Designing a minibinder against a VapC family toxin

The target is a type II toxin-antitoxin system VapC family toxin from the Rhizobium/Agrobacterium group.

Target sequence: MEDVGRIYIDTNIFIAGFETRSDLAERIAMLFSSALIQTPPRFVTSELTLAELLVRPYRNHDAVLIDLYYSLISSSPWLEVWSVTREVLSAAASRRAGDSSRKLPDAVHIATAGLAGCSHLLSADKGIGPAQGESLPFSRLQPDRQTIEKLIESLGR

Starting binder sequence: MTVAERIAETLRKVPKSERDQVALQILVIEYGRNPGLLADVFEDLDLDDFSEETRAILERAVADARRRKRQ

Folding the sequences together gives this model.
């Protein structure tokens, strides 16, 4: 694994890690636990992530999961949660101008990761990847077991 | 029974194959908010029941939580 700085975490990673009982969920929990004491936090996400995570629990009236996500998606020693600022929105709009197929939420995640200086973005969503001809300031990683294990090894040094 | 004891008892009821995942999830959720509760929960558990990788993480987290408690 090349030099791993800060890692941006997309919504689908939290869903995989906290809404399933699986080997992948265990590996995701292990990943987050491997860098709990870092300044600045090793993991980054957005307040938009909270909004996306809450839709299904609100629809299902799942008060336990609602409380979990409010607790989880909060700035802490291990996770930095970025506000969706005008600077983020401007950067997201610029990326969408270059690719009419890119959805606004994805553009916000990409812009946030870039502005936070993340080296990597972890997501199952292929729509997060670079638009045609676009250069992204980070490498996108898929959340498979091998990739997550390499990240854990890199952060455990 | 304290909150920490109830959490530890509940964790012991989780199938052994899933305990590492659940313990790490609890750690992630509570680490920044309630380190004292975290330390109490994991002091009540037999850490030999976890994988070596998980145990190392839990031990580090508990040691850090105890240090913060003194401050």
């Amino acid at each position: 694994m090349e030099d791993v700085g800060r890692i941006y975490i997309d919504t689908n990673i939290f869903i995989a890690g906290f809404e399933t009982r699986s080997d992948l969920a265990e590996r995701i929990a292990m990943l987050f636990s491997s860098a709990l004491i870092q300044t600045p936090p090793r993991f980054v996400t957005s307040e938009l992530t909270l909004a996306e995570l809450l839709v299904r629990p609100y629809r299902n009236h799942d008060a336990v999961l609602i409380d979990l996500y409010y607790s989880l998606i909060s700035s802490s020693p291990w996770l930095e949660v970025w506000s969706v600022t005008r600077e983020v929105l401007s950067a997201a709009a610029s990326r969408r101008a270059g690719d009419s197929s890119r959805k606004l939420p994805d553009a916000v995640h990409i812009a946030t990761a870039g502005l936070a200086g993340c080296s990597h973005l972890l997501s199952a969503d292929k729509g997060i990847g670079p638009a045609q001809g676009e250069s992204l300031p980070f490498s996108r990683l898929q959340p498979d077991r091998q990739t997550i294990e390499k990240l854990i090894e890199s952060l455990g040094r | 029974m304290t909150v920490a004891e109830r959490i530890a008892e509940t964790l012991r009821k989780v199938p052994k194959s899933e305990r590492d995942q659940v313990a790490l999830q609890i750690l992630v959720i509570e680490y920044g908010r309630n380190p004292g509760l975290l330390a109490d929960v994991f002091e009540d558990l037999d850490l030999d029941d976890f994988s070596e990788e998980t145990r190392a993480i839990l031990e580090r987290a508990v040691a850090d939580a105890r240090r913060r408690k003194r401050q």

All structures here are models, and every effect on binding is computed from the modelled interface rather than measured.

The first mutant is D64->H, in the binder's fourth helix, where the aspartate rests against target I37. Predicted affinity increases. The histidine touches the same loop residue, and a largely uncharged ring is probably a better neighbor for isoleucine than a carboxylate is. This mutant becomes the reference, the best design so far and the basis for the next replacement.

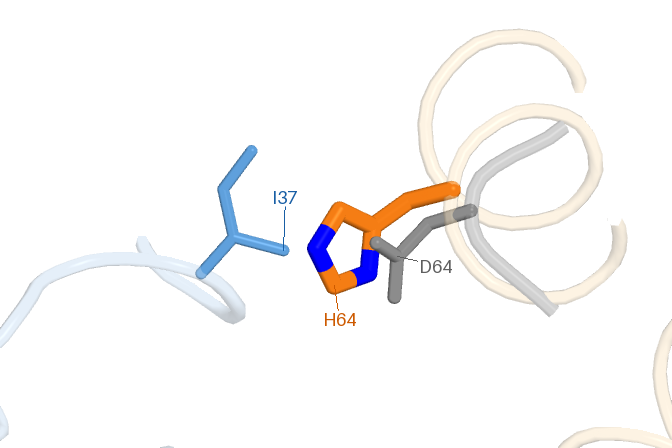
D64->H beside target I37, with the old side chain in gray, the new one in orange and the target in blue. Throughout, dashed lines are the polar contacts of just the one model drawn; the description keeps to bonds found in a majority of the models.

In the same binder helix, I57->L changes a residue that lies against target M30 and S33. The replacement is predicted to weaken binding greatly, and the model can no longer place the binder reliably. The two side chains are equal in size and similarly hydrophobic, so the position of the branch may matter here.

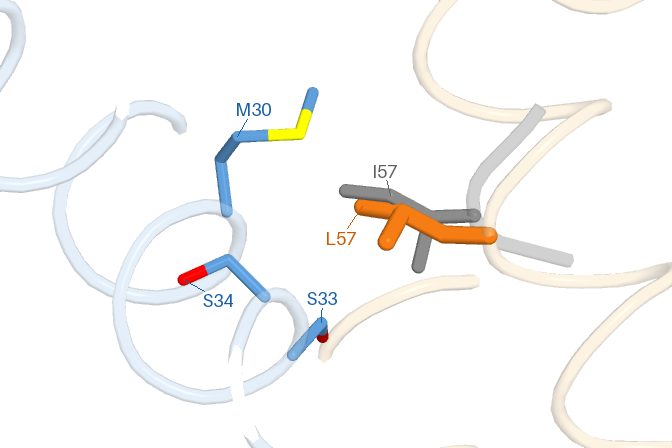
I57->L with target M30, S33 and S34.

H64->T puts a small, branched side chain in place of the ring touching target I37. This is a far poorer predicted binder, with no dependable docked arrangement. Threonine may be too short to cover I37, and its branching is less favorable in a helix.

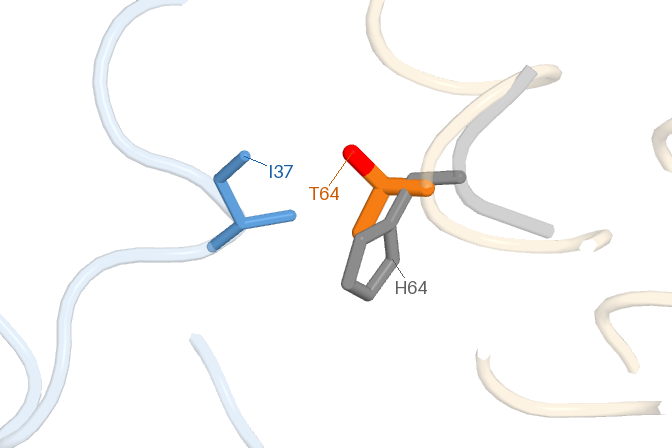
H64->T overlaid on the reference pose, with target I37.

L24->N moves to the binder's second helix, where the leucine contacts target A29 and M30. Predicted affinity decreases. The asparagine keeps those neighbors and hydrogen bonds to target S33, which binder L27 now also touches, while binder Q21 loses its bond to the backbone of target S22. The new polar contact apparently does not repay the loss of leucine on a nonpolar patch.

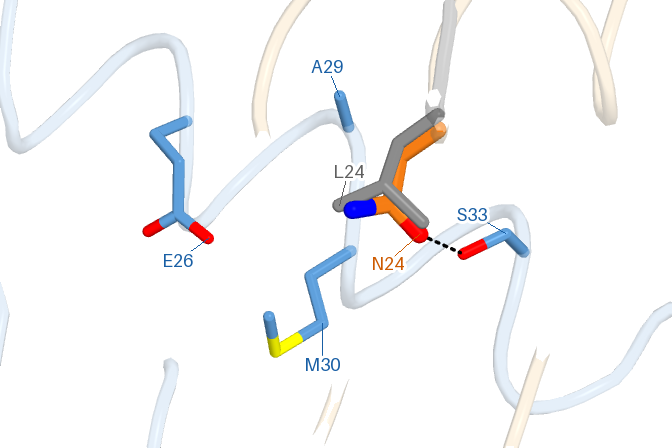
L24->N with target E26, A29, M30 and S33.

D20->E lengthens an acidic binder side chain that sits near the like charge of target E26. The change is predicted to be severely damaging, and the binding mode becomes uncertain. Extra reach could bring the negative charges closer together, though there is no trustworthy structure to confirm this.

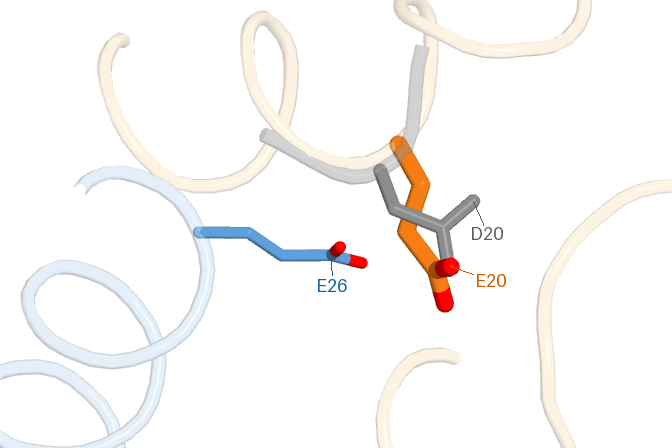
D20->E with target E26.

G32->M adds a long side chain where the binder's second helix only grazes target P77. It is predicted to diminish binding sharply, leaving no well-defined complex. The glycine probably lets the helix approach this target loop closely, with too little room for methionine.

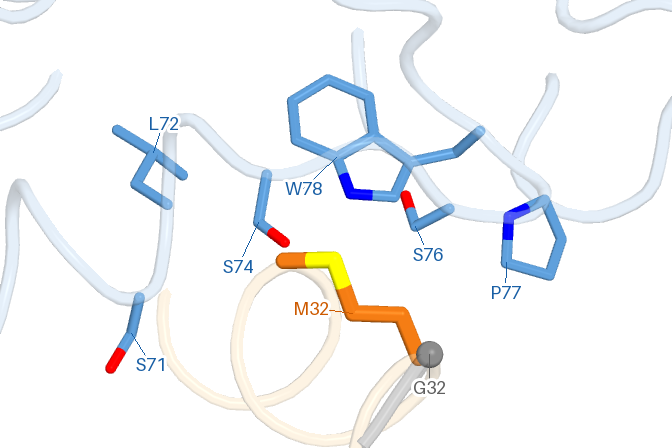
G32->M with target S71, L72, S74, S76, P77 and W78.

With L27->D, an acid replaces the binder leucine that leans on target L36. Predicted affinity drops steeply, and the model finds no convincing placement. The likely cost is twofold: a hydrophobic contact disappears, and a charge that needs water is set against a greasy surface.

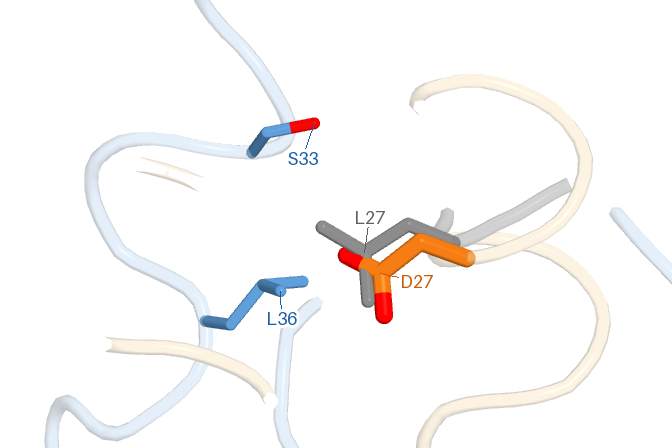
L27->D overlaid on the reference pose, with target S33 and L36.

H64->E exchanges the binder histidine on target I37 for glutamate. The result is a poorer predicted binder. Glutamate still reaches I37, but, like the original aspartate, it brings a negative charge to a nonpolar partner, which may explain why both trail histidine.

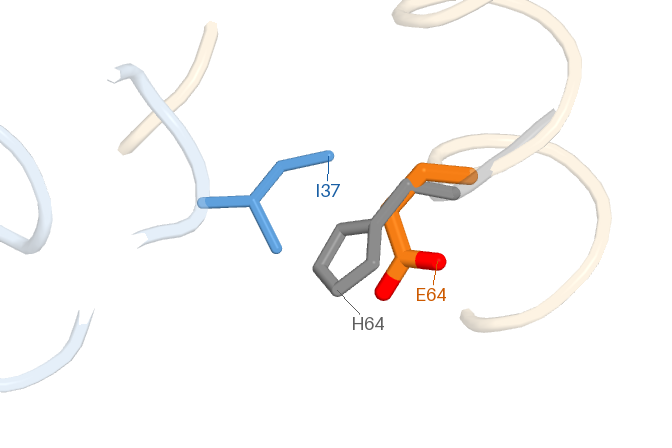
H64->E with target I37.

Q25->I replaces a glutamine in the binder's second helix that contacts target F18 and hydrogen bonds to the backbone of target G17. Binding is predicted to weaken drastically, and no reliable pose emerges. Isoleucine cannot make that hydrogen bond, and its branched shape may fit poorly where the slender glutamine lies.

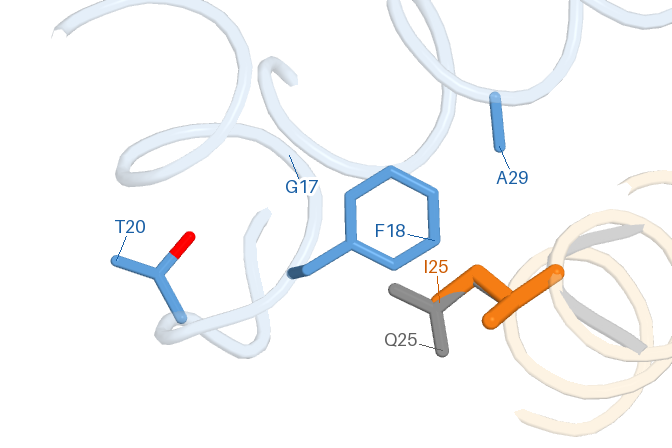
Q25->I overlaid on the reference pose, with target G17, F18, T20 and A29.

A61->R enlarges a residue of the binder's fourth helix that just brushes target L36. The replacement is predicted to be damaging. Arginine lies against both L36 and I37 of the target, so contact grows, but its charged tip gains no partner and presumably sits uneasily by this hydrophobic loop.

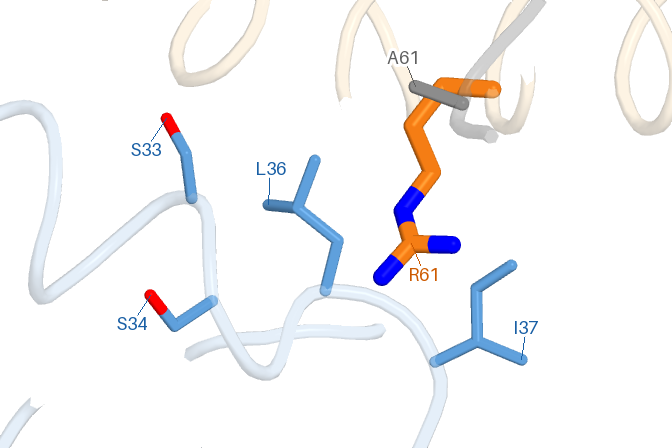
A61->R with target S33, S34, L36 and I37.

Y31->R swaps out the binder tyrosine that covers target L36 and I37. This mutant is a much poorer predicted binder, and its position on the target is unresolved. A flexible, charged side chain is probably a poor substitute for a flat ring on these aliphatic residues.

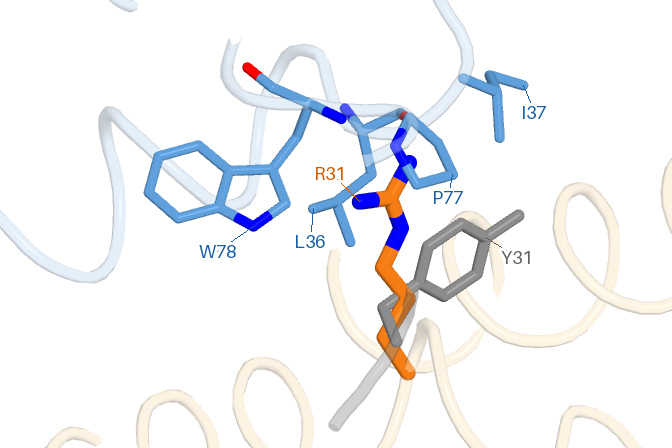
Y31->R overlaid on the reference pose, with target L36, I37, P77 and W78.

V28->L alters the middle of the binder's second helix, where valine touches target F32, S33 and W78 and there is a backbone hydrogen bond to W78. It is predicted to strengthen binding. Leucine keeps F32, W78 and the hydrogen bond and trades S33 for target A29, while binder I29 loses touch with target F18. The longer side chain likely fills this hydrophobic hollow better. The reference now carries D64->H/V28->L.

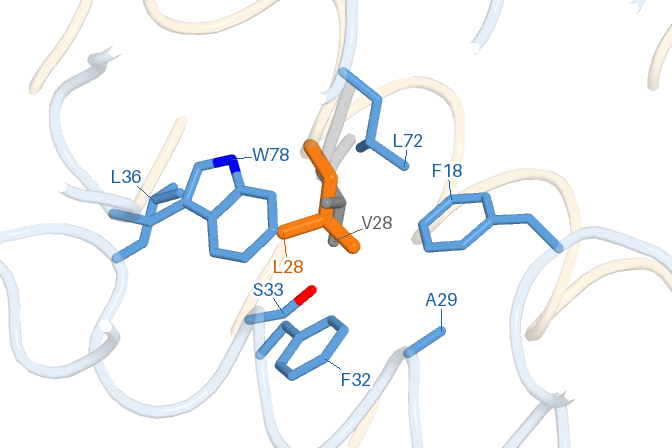
V28->L with target F18, A29, F32, S33, L36, L72 and W78.

Q21->Y replaces a binder glutamine that lies along target R21, A25 and E26 and hydrogen bonds to the backbone of T20 and S22. This is predicted to boost binding. Tyrosine bonds to the target backbone at G17 and T20 and rests on A25, E26 and A29. Elsewhere in the binder, L28 gains contact with target S33, D20 is no longer close to target E26, and Q25 gives up its bond to G17. The gain plausibly comes from a ring that covers the helix while its hydroxyl reaches the backbone, perhaps helped by reduced repulsion. Y21 joins the reference.

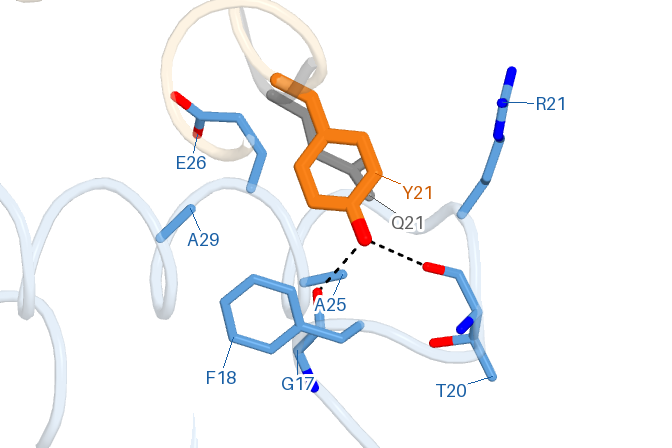
Q21->Y with target G17, F18, T20, R21, A25, E26 and A29.

L28->W puts a large aromatic group where the binder leucine meets target A29, F32, S33 and W78. Predicted affinity decreases dramatically, and the model cannot settle on a complex. The hollow seems to have a size limit, accepting valine, preferring leucine and lacking room for tryptophan.

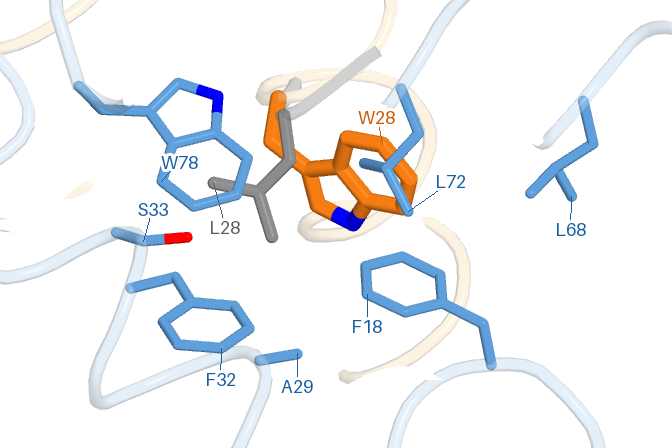
L28->W overlaid on the reference pose, with target F18, A29, F32, S33, L68, L72 and W78.

V22->L changes a residue of the binder's second helix that has no consistent contact with the target. It is predicted to be tolerated, leaving binding about the same. Leucine only skims target R21, and binder Y21 loses its bond to the backbone of target T20. The position appears too peripheral to offer much, and the reference keeps valine.

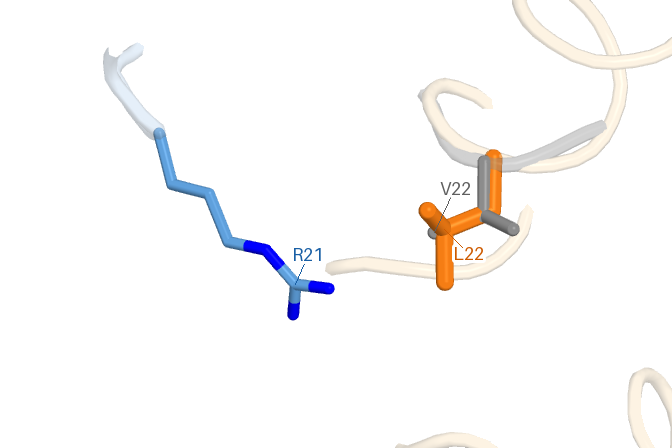
V22->L with target R21.

H64->W substitutes a larger ring for the binder histidine on target I37. The replacement is predicted to diminish binding. Tryptophan touches target P77 as well as I37, and binder R33 now rests on target S71, but binder L28 loses target S33. The contacts do not clearly explain the decline, although the added bulk may shift how the binder sits.

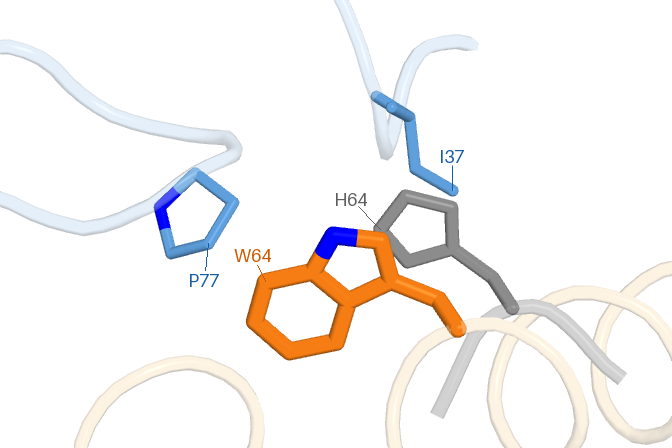
H64->W with target I37 and P77.

The best design overall is Q21->Y/V28->L/D64->H, a far better predicted binder than the starting design, with a confidently modelled interface.

Final binder sequence: MTVAERIAETLRKVPKSERDYVALQILLIEYGRNPGLLADVFEDLDLDDFSEETRAILERAVAHARRRKRQ

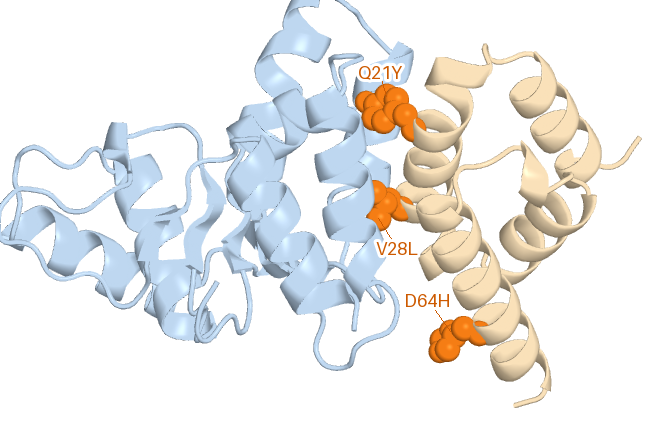
The final complex, with the target in pale blue, the binder in pale orange and the side chains of Q21->Y/V28->L/D64->H as orange spheres.

The predictions favor a binder whose second helix lays closely fitted hydrophobic side chains along the target surface from A29 to I37 and against W78. Binder position 28 does best with leucine, reaching target F32 and W78. Binder L24 on target A29 and M30, L27 on L36, and Y31 on L36 and P77 all outperform the polar or charged alternatives tried. From the fourth helix, the models prefer isoleucine at 57 against target M30 and S33, and histidine, a modest ring, at 64 against I37.

Near target G17 to T20, the predictions favor tyrosine at binder position 21, combining packing with hydrogen bonds to the backbone, and glutamine at 25 beside F18. The final model also has salt bridges from binder E18 to target R21 and binder E53 to target R27, a hydrogen bond from binder R33 to target S71, and binder I29 against target L68, though none of these binder positions is tested by replacement.

The predictions argue against charges facing target L36 and I37, a longer acid near target E26, tryptophan at binder 28 or 64, and bulk in place of binder G32 or A61. Added contacts alone do not raise predicted affinity, and even a conservative replacement can be costly, so both shape and polarity need to match the patch they meet.